A binder at this site on the DUF6705 domain-containing protein from Flavobacteriales faces a mixed surface, where aliphatic and aromatic side chains lie among charges and loop backbone. It must cover the nonpolar groups without leaving polar ones buried and unpaired. All structures and binding outcomes here come from computational prediction, and none has been tested experimentally.

Target sequence: MKKTAVLFSLFIASVSCTAQTLPLNTYLDDIPNNAYVKDLDNELKAYTGVYEASFENKKITLYLTKQENKIEKSINKTYFMDALVVKYVVKNASDSVLQDTKNITSNNNQLYSIATRAAQNEVTLLYSGTNCSVGWGVVILKKLNANQLSWEYRPNDIILDDATCPPGIDLTIYLPETKDLIFTKAFDFGEVRTK

Starting nanobody: QVQLVESGGALVQPGGSLRLSCAASGFIFSLYNVRWYRQAPGKEREWVAGMNGGSGSTSYEDSVKGRFTISRDDARNTVYLQMNSLKPEDTAVYYCNVNGYDDYWGQGTQVTVSS

Predicted complex (target, then binder):
Amino acid sequence: MKKTAVLFSLFIASVSCTAQTLPLNTYLDDIPNNAYVKDLDNELKAYTGVYEASFENKKITLYLTKQENKIEKSINKTYFMDALVVKYVVKNASDSVLQDTKNITSNNNQLYSIATRAAQNEVTLLYSGTNCSVGWGVVILKKLNANQLSWEYRPNDIILDDATCPPGIDLTIYLPETKDLIFTKAFDFGEVRTK
Amino acid sequence: QVQLVESGGALVQPGGSLRLSCAASGFIFSLYNVRWYRQAPGKEREWVAGMNGGSGSTSYEDSVKGRFTISRDDARNTVYLQMNSLKPEDTAVYYCNVNGYDDYWGQGTQVTVSS
């Protein structure tokens, strides 16, 4: 007596291992491996665009875009999430570029959302820091109205190791270390422009 | 309302091993630096090991390099200090510290290395 039908059923069951979809702001310990933390309420779109501020004789431009399905790797967990991704350019008073992250793919200078508080019009961003992770920390954006965000950033302390951060590396933090700085929208990236 | 609770301190013989745990509530470890400190009787508290937030890079005080390993389990909001090849001079109260926007300390766990 034979039986080939059992193998077919087992294959279907294993293929139906679905990535679990979870709401934005699900706590990390509630997120299974390979789950998708999705912006189900489309709350990130309101933040997208190009924003500008001046701080200490520098001009800071932020480029806020929404990335869907961003891979997120923590020490013992991998999952996917929707996030605001922030690229930035800092210029001095003479309009010379001091830092530009628009085309950087390295692990340094990453700035992306990790949480929202929709009732408070607030997004929390994680900044990975400049070289050697110096200046890593949290940025709080609050949406004040359709065109303005308030900014708060205070870098965390860090312990450096000469083996992984040799002397002579430029450790400058160019992002504004302040609170209540107002960024004003210059452009809106929210939709693709067709010609 | 971050709370930190260390556990795992014990009496062990020289050459033994211990694993200390620091369980946190009310926050996410990846947003903070996590550090272990120790204080021996009559001495000042000294840094032992650290894991920077964001990057997860680790660092160690020279006397524990190769013997101690800091790690974390983000899913359980717990950080660990694995201590191998323990020596009598490792005898101390060990404190978990979490710092970033704010600075938090546990109450400590006693490690005693004695024959």
């Amino acid at each position: 007596m034979k039986k080939t039908a059992v193998l077919f059923s087992l294959f279907i069951a294993s293929v139906s291992c679905t990535a679990q979809t979870l709401p934005l702001n699900t706590y990390l310990d509630d997120i299974p491996n390979n789950a998708y933390v999705k912006d189900l309420d489309n709350e990130l779109k309101a933040y997208t665009g190009v924003y500008e501020a001046s701080f200490e004789n520098k001009k800071i431009t932020l480029y806020l875009t929404k990335q869907e399905n961003k891979i997120e790797k923590s020490i013992n967990k991998t999952y996917f999430m929707d996030a605001l991704v922030v690229k930035y350019v800092v210029k001095n008073a003479s309009d010379s570029v001091l830092q530009d992250t628009k085309n950087i793919t390295s692990n340094n200078n990453q700035l992306y959302s990790i949480a929202t508080r929709a009732a408070q019009n607030e997004v929390t961003l994680l900044y990975s820091g400049t070289n050697c992770s110096v200046g890593w920390g949290v940025v709080i954006l609050k949406k004040l109205n359709a065109n303005q965000l308030s900014w708060e950033y205070r870098p965390n302390d860090i312990i450096l190791d000469d083996a992984t951060c040799p002397p002579g590396i430029d450790l400058t933090i160019y992002l504004p270390e302040t609170k209540d700085l107002i960024f004003t929208k210059a452009f809106d990236f929210g939709e693709v422009r067709t010609k | 309302q971050v709370q930190l609770v260390e556990s795992g301190g014990a009496l062990v013989q020289p050459g033994g091993s211990l694993r200390l745990s620091c369980a946190a509530s009310g926050f996410i470890f990846s947003l903070y630096n996590v550090r272990w400190y120790r204080q021996a009787p009559g001495k000042e508290r000294e840094w032992v090991a650290g894991m920077n937030g964001g990057s997860g890079s680790t660092s160690y005080e020279d006397s524990v390099k190769g013997r101690f390993t800091i790690s974390r389990d983000d899913a359980r909001n717990t950080v660990y200090l694995q201590m191998n090849s323990l020596k009598p001079e490792d005898t101390a109260v060990y404190y978990c510290n979490v710092n970033g926007y704010d600075d938090y300390w546990g109450q400590g766990t006693q490690v005693t290395v004695s024959s």

Numbering is sequential along each chain, not by an antibody scheme. Substitutions are always in the binder, and each step modifies and is compared with the running best, initially the starting nanobody.

## Step 1

With p.Asn33Phe, p.Asn52Trp, p.Ser59Val and p.Tyr101Met, predicted binding is greatly reduced. Binder Asn33 (CDR1) originally hydrogen-bonds to target Trp136 and the Asp157 backbone, Asn52 (CDR2) to the target's Ile159 backbone, and Tyr101 (CDR3) to target Glu152. The variant has no reliable pose, plausibly because the replacements cannot reproduce these bonds.

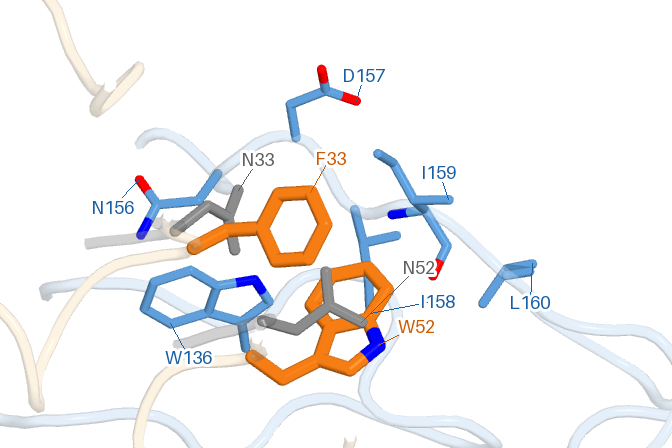
p.Asn33Phe and p.Asn52Trp are overlaid on the earlier pose near target Trp136 and Asp157, with old side chains gray, new ones orange and target residues blue. Here and below, any dashes link polar atoms that lie close in one sampled model; only those that persist from model to model count as bonds in the text.

## Step 2

Introducing p.Leu31Phe and p.Gly54Ile leaves predicted binding essentially unchanged. Binder Phe31 lies against target Ile114 and Leu126, as leucine does, while Ile54 adds contact with target Leu126, Ser128 and Trp136. A lost bond from the binder's Tyr101 backbone to target Arg154 may offset this. Neither substitution is kept.

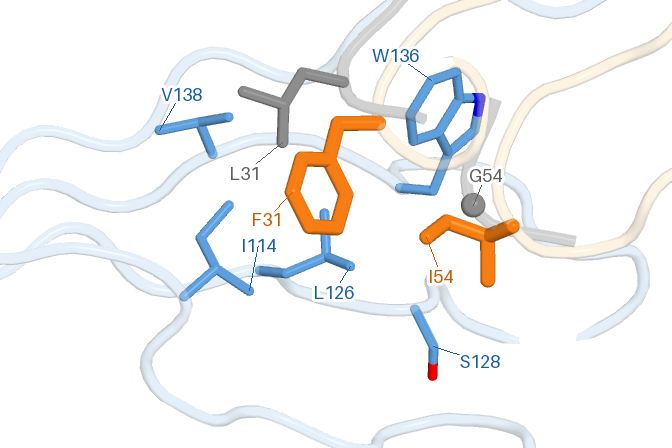
p.Leu31Phe and p.Gly54Ile are shown with target Ile114, Leu126 and Trp136.

## Step 3

The p.Ser30Leu and p.Gly53Asp variant performs about as well as the running best in silico. Both original residues only graze target Trp136. Binder Leu30 now meets target Leu28, and Asp53 rests on Trp136 and hydrogen-bonds to target Ser133, but the bond to target Arg154 again disappears. The pair is not retained.

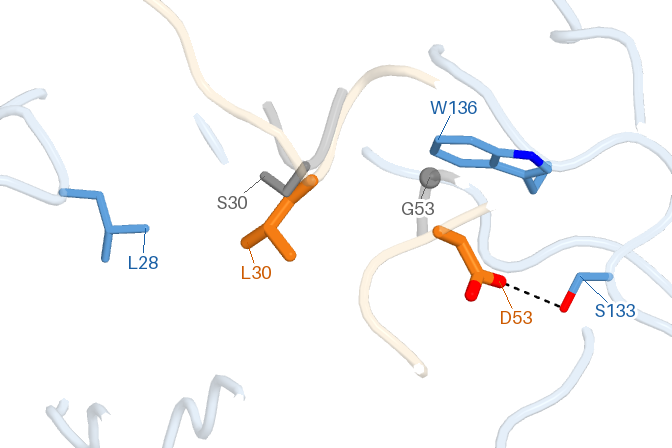
p.Ser30Leu and p.Gly53Asp are shown with target Leu28, Ser133 and Trp136.

## Step 4

Combining p.Asn33Ala, p.Gly53Ala, p.Gly54Ile and p.Ser55Thr gives a much poorer predicted binder, which the model cannot place with confidence. Binder Ile54 is tolerated in step 2, and positions 53 and 55 start with only faint contact, so the loss of Asn33's hydrogen bonds is the leading suspect.

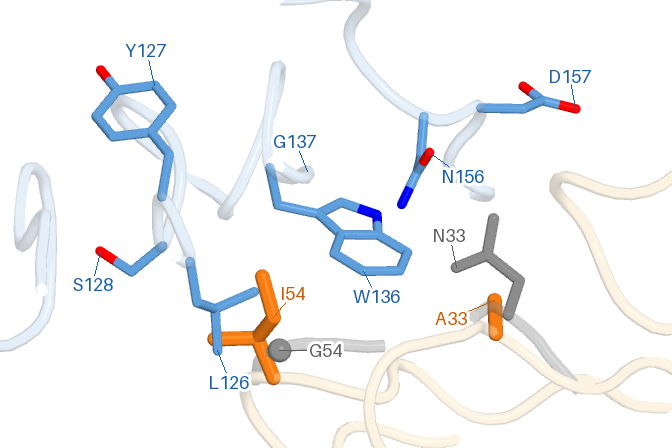
p.Asn33Ala and p.Gly54Ile are overlaid on the earlier pose near target Leu126, Trp136 and Asp157.

## Step 5

With p.Gly53Asn and p.Gly100Trp, the nanobody is far less likely to bind, by the model. Binder Gly100 skims target Arg154 and Asn156. Since position 53 accepts the similarly sized aspartate, the tryptophan may be crowding CDR3, though no dependable pose exists to confirm it.

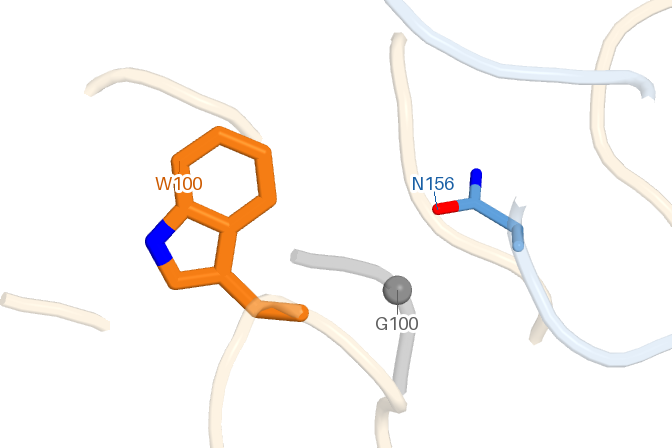
p.Gly100Trp is overlaid on the earlier pose beside target Asn156.

## Step 6

The pair p.Tyr32Asp and p.Asp102Glu underperforms badly in silico. The original residues merely brush target Trp136 and Arg154, respectively, and the variant's placement is uncertain, so the contacts do not explain the drop.

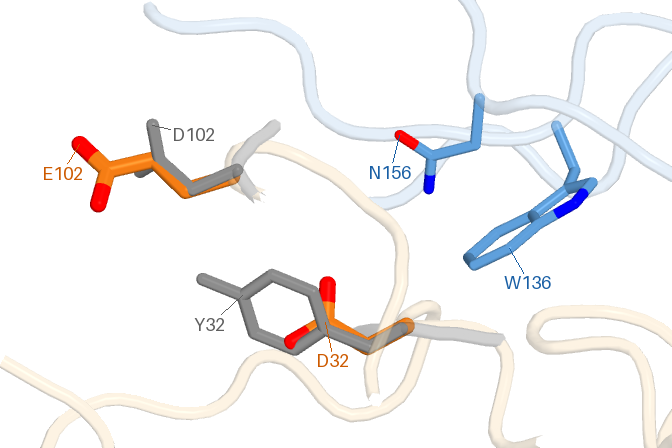
p.Tyr32Asp and p.Asp102Glu are overlaid on the earlier pose near target Trp136 and Asn156.

## Step 7

After p.Ser30Glu, p.Leu31Tyr, p.Gly54Leu and p.Tyr101Glu, predicted binding falls sharply. No credible pose emerges. Binder Glu101 would put a carboxylate where tyrosine pairs with target Glu152, making charge repulsion one possible cause.

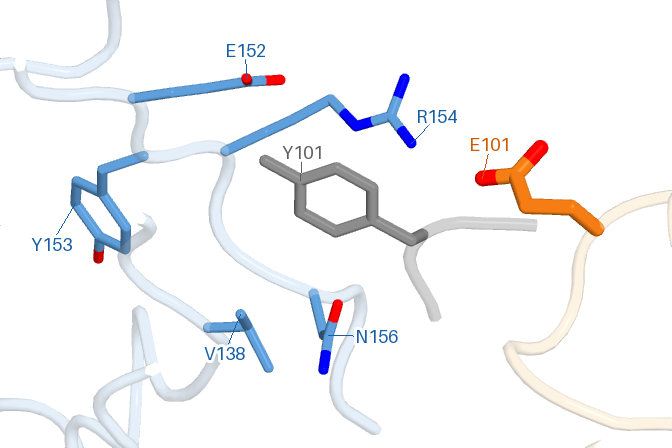
p.Tyr101Glu is overlaid on the earlier pose near target Glu152 and Arg154.

## Step 8

Together, p.Leu31Asp, p.Tyr32Gln, p.Arg35Trp and p.Gly100Met make a far poorer predicted binder. Binder Arg35 gives up its salt bridge to target Asp157, and Asp31 would bring charge toward target Ile114 and Leu126. Either could contribute, but the complex is too uncertain to tell.

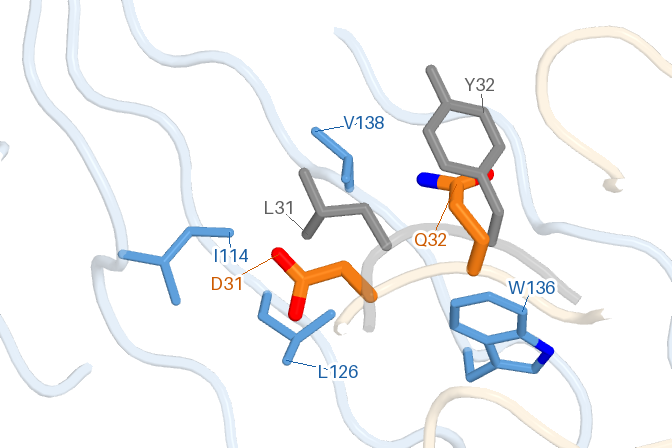
p.Leu31Asp and p.Tyr32Gln are overlaid on the earlier pose near target Ile114, Leu126 and Trp136.

## Step 9

With p.Leu31Ser and p.Gly56Leu, predicted binding is improved, and this becomes the running best. Binder position 31 trades nonpolar contact with target Ile114 and Leu126 for a backbone hydrogen bond to target Asn156. In CDR2, Leu56 reaches target Ile75, a suitably hydrophobic partner, where glycine has no lasting contact. Either substitution could supply the gain.

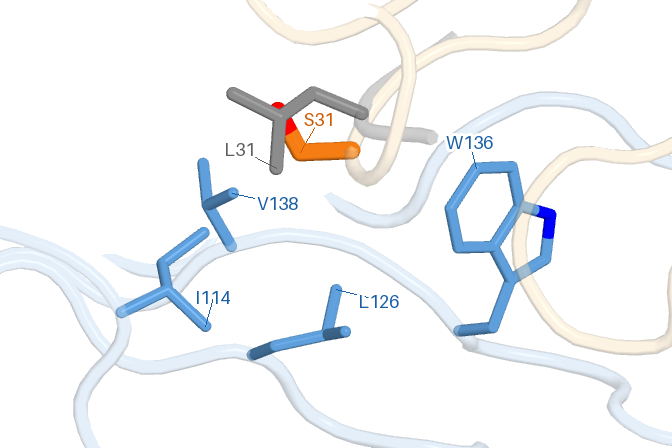
p.Leu31Ser is shown with target Ile114, Leu126 and Trp136.

## Step 10

Adding p.Gly53Phe, p.Ser59Ala, p.Asn99Gly and p.Tyr101Phe greatly reduces predicted binding, leaving no trustworthy pose. Binder Phe101 lacks the hydroxyl that can bond to target Glu152, while Phe53 adds bulk beside target Trp136 and Gly99 may loosen CDR3. Their effects cannot be separated.

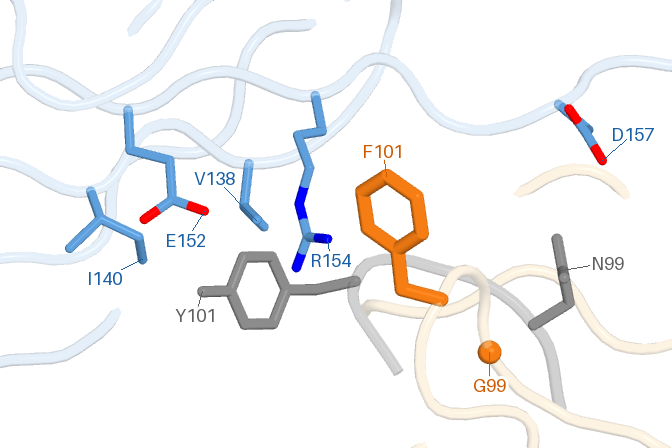
p.Tyr101Phe and p.Asn99Gly are overlaid on the earlier pose near target Glu152, Arg154 and Asp157.

## Step 11

The p.Ile28Val and p.Tyr101Trp variant outperforms the running best in silico and replaces it. Binder position 28 largely withdraws from target Tyr27 and Leu28. Trp101 drops the hydrogen bond to target Glu152 but still covers Val138, Glu152 and Arg154, and extends to Ile140. The broader ring probably drives the gain, and that bond appears dispensable.

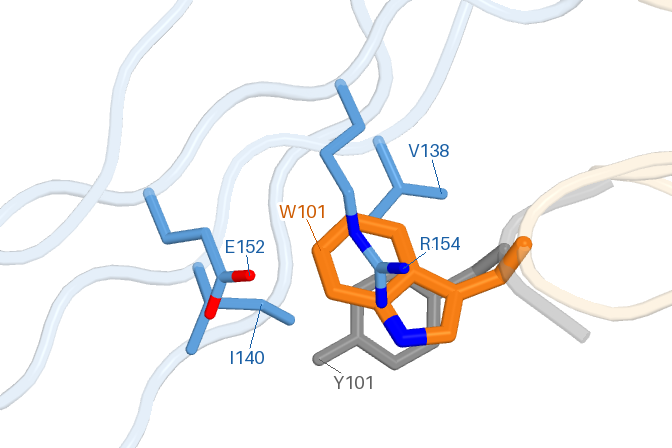
p.Tyr101Trp is shown with target Val138, Ile140, Glu152 and Arg154.

## Step 12

With p.Ser30Arg, p.Ser55Asp, p.Asn99Gln and p.Asp103Ser, the design is more likely to bind, by the model, and all are carried forward. Marginal contacts become polar pairings. Binder Arg30 forms a salt bridge with target Glu72 and a hydrogen bond to Tyr79, binder Asp55 bonds to target Ser133, and binder Gln99 to the target's Asp157 backbone. Longer side chains plausibly bring these partners within reach, though none is tested alone. Binder position 103 stays off the interface.

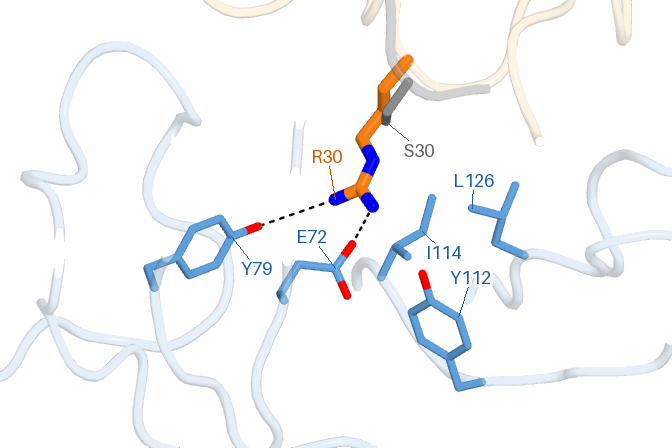
p.Ser30Arg is shown with target Glu72 and Tyr79.

## Step 13

The set p.Ser31Thr, p.Asn33Leu, p.Gly53Ser and p.Leu56Tyr is much less likely to bind, by the model, and its pose is unresolved. Leucine approximates binder Asn33 in size but cannot form its side-chain hydrogen bonds, which may matter beside target Trp136 and Asp157.

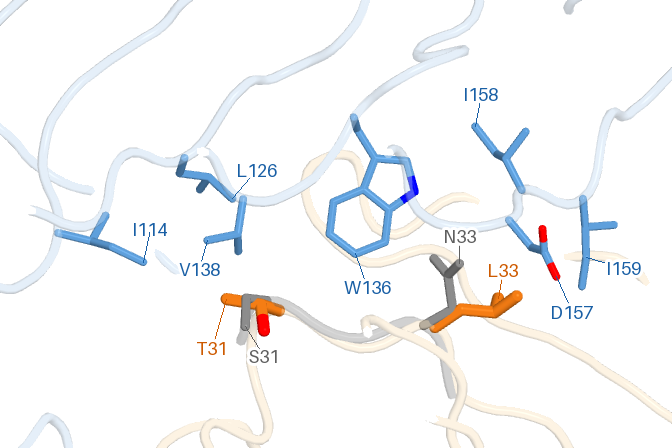
p.Ser31Thr and p.Asn33Leu are shown with target Leu126, Trp136 and Asp157.

## Step 14

Predicted binding is reduced by p.Arg35Met and p.Asn52Ser. Binder Met35 loses arginine's contact with target Ile159. Binder Ser52, apparently too short, only grazes target Ile158 and forfeits the bond to the Ile159 backbone. Farther away, binder Arg30 loses its bond to target Tyr79.

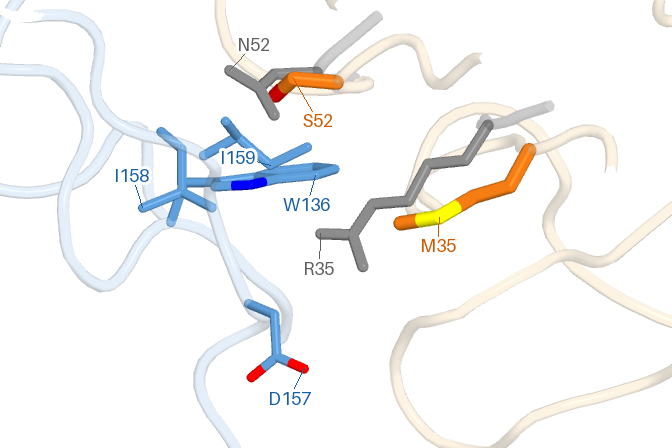
p.Asn52Ser and p.Arg35Met are shown with target Ile158 and Ile159.

## Step 15

A variant carrying p.Arg30Gly, p.Asn33Leu, p.Gly53Pro and p.Leu56Thr underperforms severely in silico. It removes the side chains that pair with target Glu72 and Trp136 and shortens the one meeting target Ile75. These combined losses may explain why no convincing pose is found.

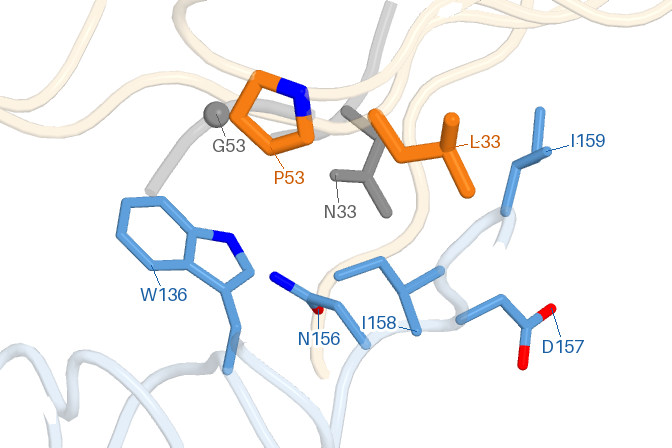
p.Asn33Leu and p.Gly53Pro are shown with target Trp136 and Asp157.

## Step 16

With p.Asn33Ser, p.Asn52Gln, p.Gly53Leu and p.Gly100Phe, predicted binding is far lower and the pose indeterminate. Binder positions 33 and 52 stay polar but change length, perhaps missing the target's Asp157 and Ile159 backbone, while Phe100 may crowd target Asn156.

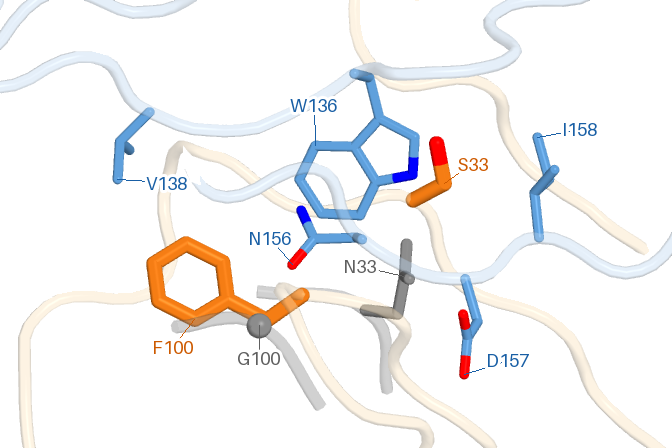
p.Gly100Phe and p.Asn33Ser are shown with target Trp136, Asn156 and Asp157.

## What the predictions favor

The best design overall is that of step 12, which includes the substitutions of steps 9 and 11. It is a far better predicted binder than the start, with an interface modelled at moderate confidence.

Final nanobody: QVQLVESGGALVQPGGSLRLSCAASGFVFRSYNVRWYRQAPGKEREWVAGMNGGDLSTSYEDSVKGRFTISRDDARNTVYLQMNSLKPEDTAVYYCNVQGWDSYWGQGTQVTVSS

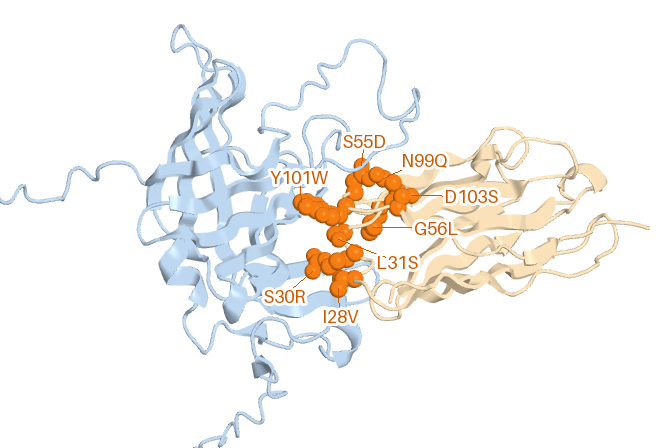
The final complex has the target pale blue, the binder pale orange and side chains that differ from the start as orange spheres.

The predictions favor polar partners for the target loop spanning Asn156 to Ile159: the backbone of binder Ser31, the amides of Asn52 and Gln99, and that of Asn33, which also engages target Trp136. Binder Arg30 complements target Glu72 and Tyr79, and binder Asp55 suits target Ser133.

Nonpolar contact is favored from a large aromatic at binder position 101, over target Val138 and Ile140, and from an aliphatic residue at 56, which joins binder framework Arg72 against target Ile75. Binder Arg35 and framework Trp47 cover target Ile159.

The predictions argue against replacing binder Asn33 or Asn52, enlarging Gly100, or placing an acid at 101, although each is tested only alongside other substitutions. Added contact does not by itself guarantee better predicted binding.